The binder covers a broad surface on an SOS response-associated peptidase family protein from Sphingomonas: exposed strand edges, the loops around them, and a neighbouring helical patch. All the structures and effects described here come from computational prediction and assessment of the interface, and none has been measured.

Target sequence: MRRWSCPGPTGKPVYNFRSEGRTFDSGRVLIVADGFYEFTDPPPVEGAPKKRPKSKWLFTMPDRPFFCIAGLLRNDATVGEAYTMLTTSPGPDIAPYHDRQIVVLGRADWAKWLNPAVPAGDILRPAPAGTLKVTQVR

Starting binder, an 84-residue minibinder: QDYEPTSSTVRPLKNPEDALKALIEVLELPEDAEIIFPGSDNGGFYIIFTRDGVKRVFRVPFDDDDDELAKEYKKAFKEVLKKQ

Modelled complex:
Amino acid sequence: MRRWSCPGPTGKPVYNFRSEGRTFDSGRVLIVADGFYEFTDPPPVEGAPKKRPKSKWLFTMPDRPFFCIAGLLRNDATVGEAYTMLTTSPGPDIAPYHDRQIVVLGRADWAKWLNPAVPAGDILRPAPAGTLKVTQVR
Amino acid sequence: QDYEPTSSTVRPLKNPEDALKALIEVLELPEDAEIIFPGSDNGGFYIIFTRDGVKRVFRVPFDDDDDELAKEYKKAFKEVLKKQ
Repeated sequence: MRRWSCPGPTGKPVYNFRSEGRTFDSGRVLIVADGFYEFTDPPPVEGAPKKRPKSKWLFTMPDRPFFCIAGLLRNDATVGEAYTMLTTSPGPDIAPYHDRQIVVLGRADWAKWLNPAVPAGDILRPAPAGTLKVTQVR
Repeated sequence: QDYEPTSSTVRPLKNPEDALKALIEVLELPEDAEIIFPGSDNGGFYIIFTRDGVKRVFRVPFDDDDDELAKEYKKAFKEVLKKQ
């Protein structure tokens, strides 16, 4: 196993970035995960306690143990070299839970995303229905 | 503006070796690709990017929403860097 010998990105994404209309000619990154979480407020209920924990939802690909998220590596003024997760408008699987969707990439798109000659708009799209399975985990 | 202050929380890989094997195959990475595995093998995710024409793999430790595990990963990562 070889050690990373120069400064690398920080340990987690700093923020999300809206991808519409951008070309991303440099800095494209794949973020490899087996799932991601989104959080929602519990539904309003008359007489409910004022402080209620957020619902936690796990998103996975149904037939894949892992996938990639499209991201952008950049030099941030505050934290130095860092990465972001790119977002689009939500597809049908995400829309009930969040008004943005991180861009999930299947294997056919991994190399394409890392190739700056492939237009970003060909890759960065809302996921069609059925791409993600949602499970409430809290 | 296009930046958003809230990030989705990525779940760490349960089977990082299987993921790495698939990444090597699909992206045609060399077997000696630079990979950093700070700390234990009990979690994390990879990021893959190109720098100076070379695809590089960096394994990111557990999400810091798990504070105690994140502290352990940071400590182990620093020890790997010291030994180099």

The binder's first two strands pair with the target's backbone, its first helix lies against target Phe66 and Trp110, and its fourth and fifth strands extend the interface. Each design makes replacements in the current lead, initially this starting binder.

For the F49K+K55Y+F58H variant, the interface is predicted to bind worse. On the fourth and fifth strands, binder Phe49 rests on target Val29 and Leu73, Lys55 on target Leu114, and Phe58 on target Trp4. None of their successors keeps a steady contact, and the pose shifts. Lost nonpolar packing is a likely cause.

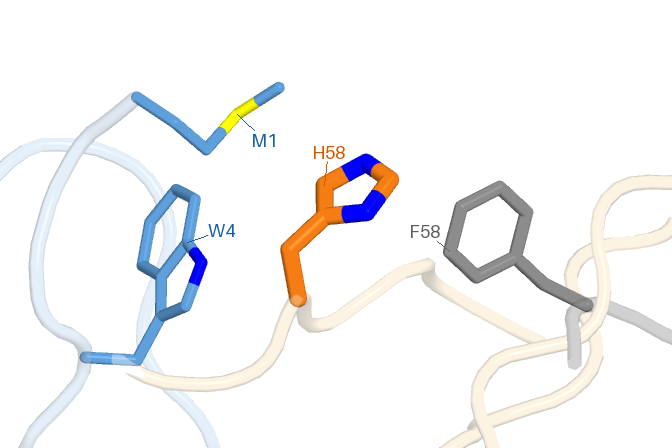
F58H near target Met1 and Trp4, with the old binder laid onto the new pose, the old side chain gray, the new one orange and target residues blue. The close-ups each come from a single predicted structure, whose polar contacts are dashed; only those that persist from model to model count as bonds in the text.

N42Q is expected to leave affinity about the same. Neither amide at this binder loop position touches the target steadily. The pose shifts and adds contacts elsewhere, without a clear benefit, so the starting binder remains the current lead.

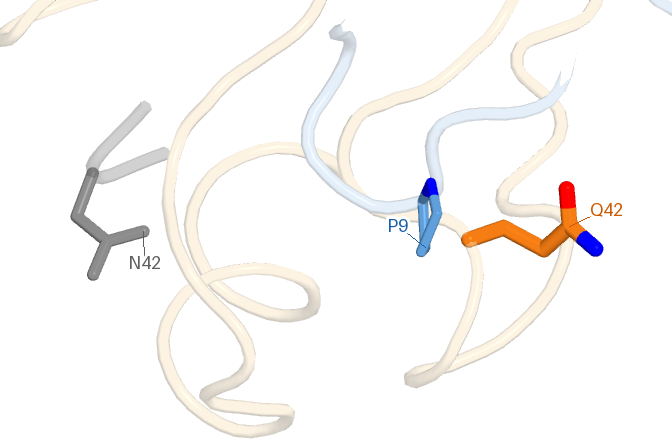
N42Q near target Pro9, with the old binder laid onto the new pose.

Relative to the current lead, T9E makes a better predicted binder and is carried forward. On the binder's second strand, Glu9 keeps threonine's backbone hydrogen bond and packing with target Tyr37, and also reaches target Phe39. The pose shifts, pairing binder Thr6 with the backbone of target Val14. Either addition may help, although other long side chains need not behave like glutamate.

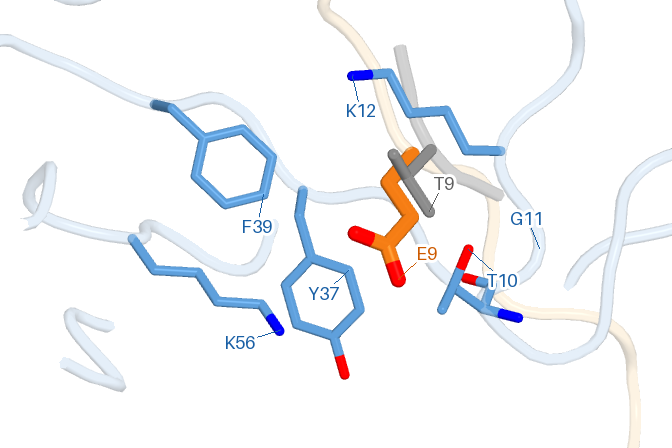
T9E with target Tyr37, Phe39 and Lys56.

With N42Q+K55R+F58L, the binder is predicted to bind far more strongly, and it becomes the current lead. The new contacts are faint: binder Gln42 grazes target Cys6, Thr10 and Gly11, Leu58 brushes target Val29, Leu30 and Leu114, and Arg55 has no steady partner. As the pose shifts, binder Tyr3 gains packing on target Arg74, and binder Arg59 on target Ile31. Better overall seating may explain the gain, but no single replacement can claim it.

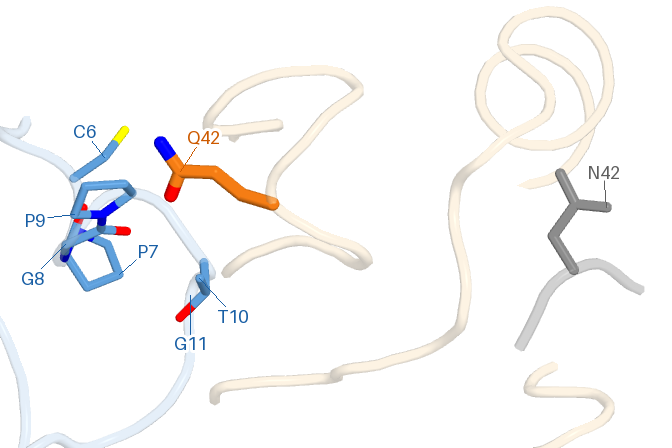
N42Q beside target Cys6 through Gly11, with the old binder laid onto the new pose.

What Y3F+E9R+Q42L+R55L does is sharply reduce predicted binding. Lacking the hydroxyl, binder Phe3 stays on target Phe17 and Arg74 but loses Thr84. Binder Arg9 reverses the charge while packing on target Tyr37 and Phe39, so reaching Phe39 is no guarantee of success. Neither new leucine makes steady contact, and in the shifted pose binder Arg56 lets go of target Leu114.

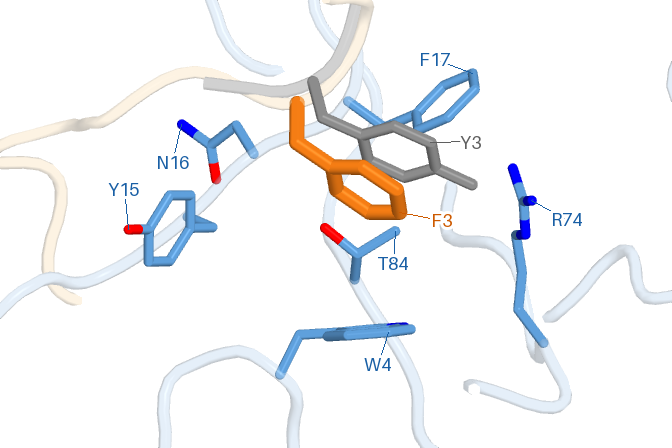
Y3F with target Phe17, Arg74 and Thr84.

For D2Y+E9V+R11H+L23A, the modelled interface binds far worse. No reliable pose emerges, so we can only consider what is removed. In the current lead, binder Asp2 forms a salt bridge with target Arg22, Glu9 lies on target Tyr37, Arg11 pairs with target Asp34, and Leu23 packs against target Val32 and Trp110. Giving up charge pairing and nonpolar bulk together may be too much.

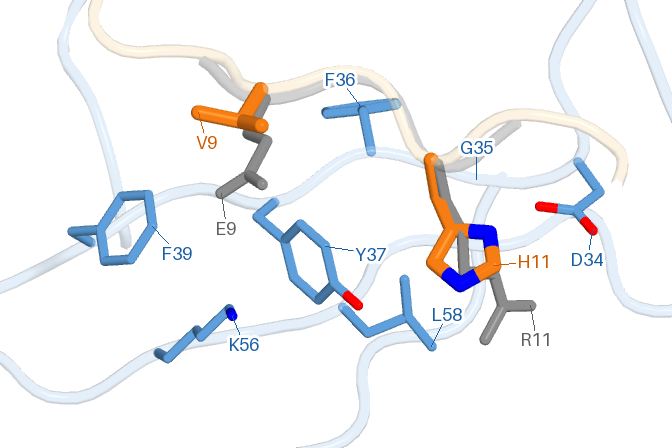
R11H and E9V with target Asp34, Tyr37 and Leu58.

S8E+E9K+F49L is expected to lower affinity greatly. Binder Ser8, in the loop before the second strand, hydrogen-bonds to target Glu38. Glutamate there bonds to target Asn16 instead, but sits close to Glu38, where like charges probably repel. Binder Lys9 keeps the backbone bond to target Tyr37 without the packing, and Leu49 loses phenylalanine's light touch on target Leu114.

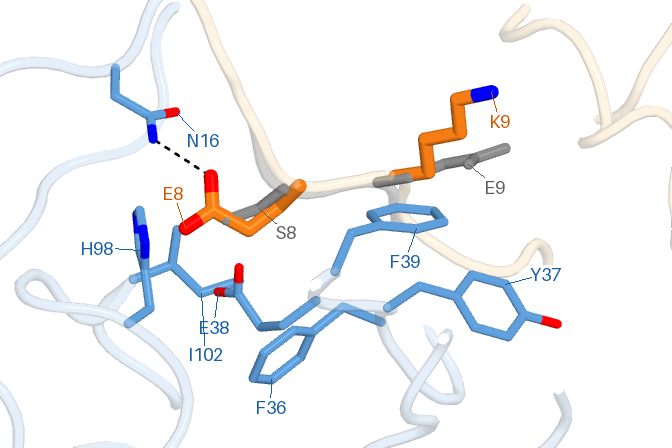
S8E and E9K with target Asn16, Tyr37 and Glu38.

Compared with the current lead, P5K+R11K+L58F gives a far poorer predicted binder. On the first strand, binder Pro5 packs against target Tyr15, which lysine only skims. Binder Lys11 retains arginine's backbone bonds and packing but drops the salt bridge to target Asp34, while Phe58 settles on target Leu30. Binder Tyr3 also loses its packing on target Arg74. This design cannot tell us which loss matters most.

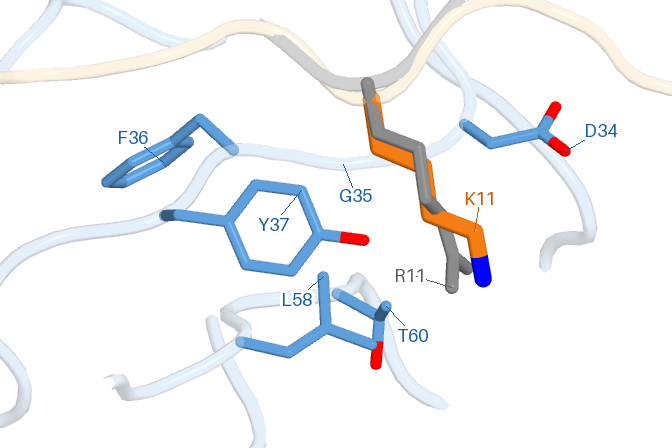
R11K with target Asp34, Gly35, Tyr37 and Leu58.

The V10P+R11K+L23M+V60F binder is computed to bind more strongly, and all four replacements carry forward. Binder Pro10 keeps valine's contact with target Met85 and trades Ala33 for Ile69. In the first helix, binder Met23 stays on target Trp110 and exchanges Val32 for Phe66 and Cys68, perhaps because a flexible side chain fits this nonpolar patch well. Binder Phe60 covers target Val32, as valine does. Lys11 again lacks the salt bridge, which therefore seems dispensable here.

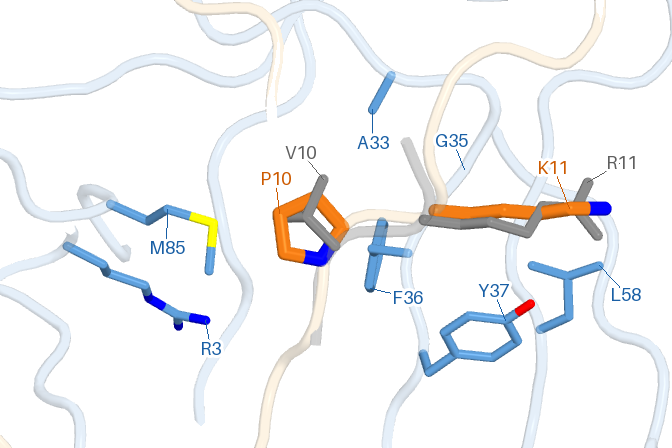
R11K and V10P with target Gly35, Tyr37, Leu58 and Met85.

The predicted effect of E4Q+R56N+L58N+F60Y is a large drop in binding. Binder Gln4 keeps its backbone bond to target Asn16 but, being neutral, loses the salt bridge to Arg18. Along the fifth strand, positions 56, 58 and 60 give up target Leu114, Leu30 and Val32 respectively. The pose shifts, and binder Val57 loses its backbone pairing with target Leu30. These shorter or more polar side chains probably suit the nonpolar surface poorly.

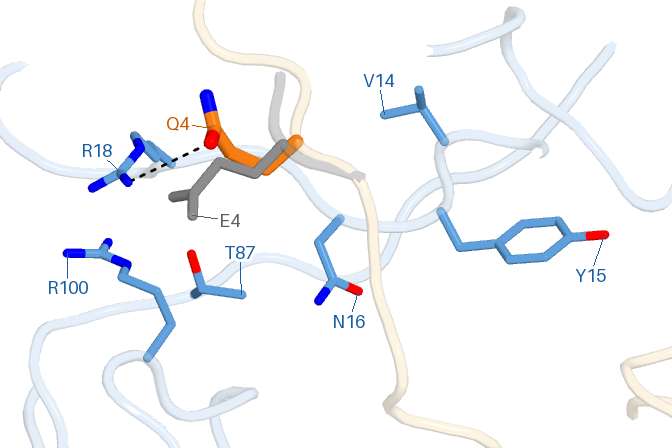
E4Q with target Asn16, Arg18 and Arg100.

For K11H+L27F, the interface is predicted to bind far worse. Binder His11 still packs on target Gly35, Tyr37 and Leu58, but an ordinary hydrogen bond to Asp34 takes the place of the backbone pairing with that residue. In the helix, binder Phe27 keeps leucine's contacts with target Trp110, Ala111 and Leu114 and adds Leu30. Weaker strand pairing or crowding is possible, though the contacts hardly explain so large a fall.

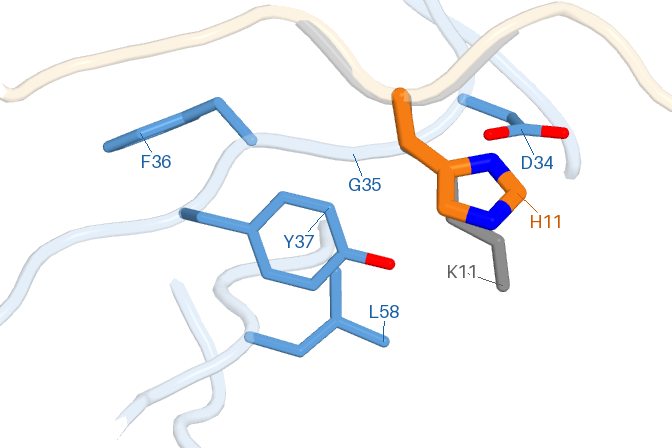
K11H with target Asp34, Gly35, Tyr37 and Leu58.

Y3M+A19V+D41E is expected to lower affinity. Binder Tyr3 lies among target Trp4, Tyr15, Phe17, Arg74 and Thr84 and hydrogen-bonds to Arg74. Methionine, with no ring or hydroxyl, retains only Tyr15 and Phe17, a plausible source of the decline. Binder Val19 stays on target Phe66, but binder Leu13 loses that contact. Binder Glu41 merely grazes target Gly8 and Pro9.

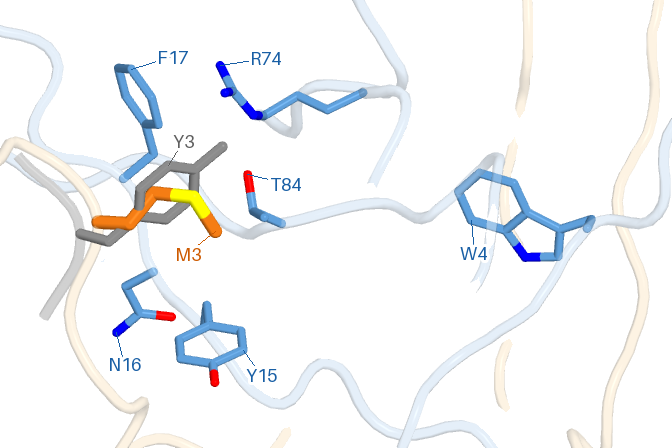
Y3M with target Trp4, Tyr15, Phe17, Arg74 and Thr84.

Against the current lead, P10A+A19L yields a much poorer predicted binder. Binder Ala10 only brushes target Ile69 and Met85, where proline packs, and Leu19 loses alanine's contact with target Phe66. The pose shifts, and binder Thr6 and Lys14 lose hydrogen bonds to target Val14 and Asp34. One side chain may be too small for its site and the other too large.

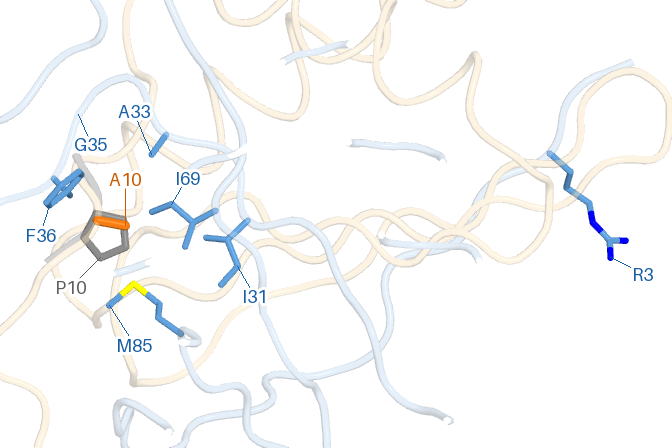
P10A with target Ala33, Ile69 and Met85.

With S8T+S40G, the binder is predicted to bind more strongly and becomes the current lead. Binder Thr8 preserves serine's hydrogen bond to target Glu38 and packing on Ile102, and adds packing on Phe36, Glu38 and Met85. Binder Ala22 also gains contact with target Trp110. Loop position 40 has no steady contact before or after, so threonine's extra methyl is the more obvious explanation, although glycine could act indirectly.

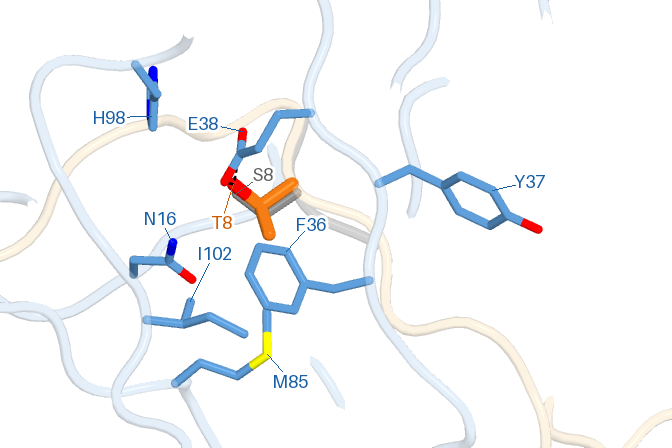
S8T with target Phe36, Glu38, Met85 and Ile102.

What P5A+L13I+I36L does is reduce modelled binding. Binder Ala5 still meets target Tyr15, with less side chain to offer. In the loop after the second strand, binder Ile13 keeps target Val32 and Ala33 but swaps Phe66 for Asp34, suggesting that leucine's branching fits better. Binder position 36 stays out of steady contact, while Met23 loses target Cys68.

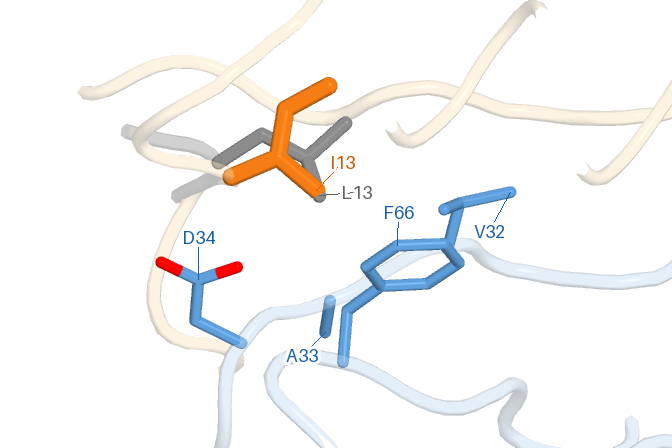
L13I with target Val32, Ala33, Asp34 and Phe66.

For K11I+L13D+Q42R, the interface is predicted to bind worse. Binder Ile11 keeps the backbone bonds but trades packing on target Asp34 and Leu58 for Phe36. Binder Asp13 loses target Ala33 and Phe66 and brings a like charge near Asp34, probably a poor match on both counts. Binder position 42 only swaps a light touch on target Arg3 for others on Val79 and Glu81.

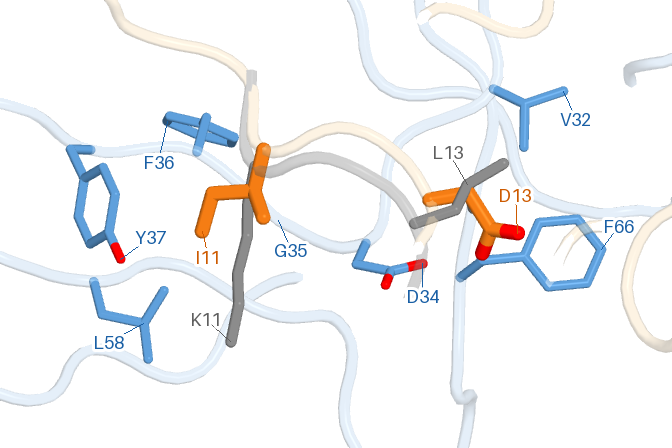
K11I and L13D with target Val32, Asp34, Leu58 and Phe66.

The best design overall carries S8T+T9E+V10P+R11K+L23M+S40G+N42Q+K55R+F58L+V60F. It is predicted to bind far better than the starting binder, with a confidently modelled interface.

Its sequence: QDYEPTSTEPKPLKNPEDALKAMIEVLELPEDAEIIFPGGDQGGFYIIFTRDGVRRVLRFPFDDDDDELAKEYKKAFKEVLKKQ

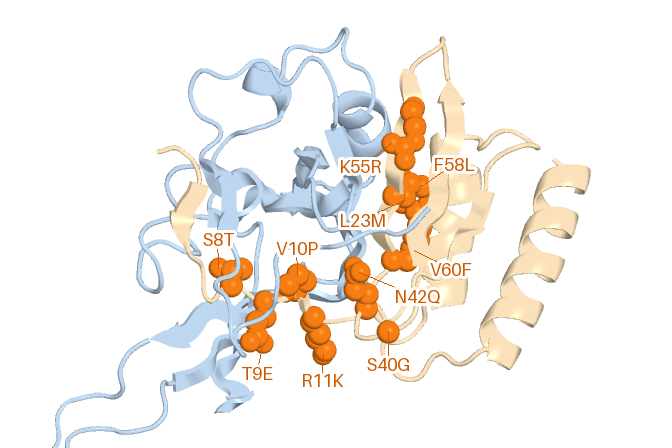
The whole final complex, with the target pale blue, the binder pale orange and side chains that differ from the start as orange spheres.

The predictions favor a binder that pairs its backbone with three stretches of the target: Val14 to Arg18, Asp34 to Tyr37, and Leu30 to Val32. Since most replacements come in groups, the side-chain preferences are inferences. Along the first stretch, they favor acids at binder positions 2 and 4 facing target Arg22 and Arg18, tyrosine at 3 beside target Phe17 and Arg74, and proline at 5 on target Tyr15. Around the second, they favor binder Thr8 beside target Glu38, Glu9 over target Tyr37, Pro10 against target Ile69 and Met85, and a long, basic side chain at 11.

The nonpolar patch of target Val32, Phe66 and Trp110 appears to suit binder Leu13, a small Ala19, and aliphatic Met23 and Leu27. On the binder's fifth strand, the models favor Arg56, Leu58 and Phe60 against target Leu114, Leu30 and Val32, with Arg55 pairing with target Glu81.

Avoid what accompanies weaker predicted binding: acids at binder positions 8 and 13 near target Glu38 and Asp34, histidine at 11, smaller side chains at 5 and 10, added bulk at 19 and 27, loss of Tyr3, and polar replacements at 58 and 60.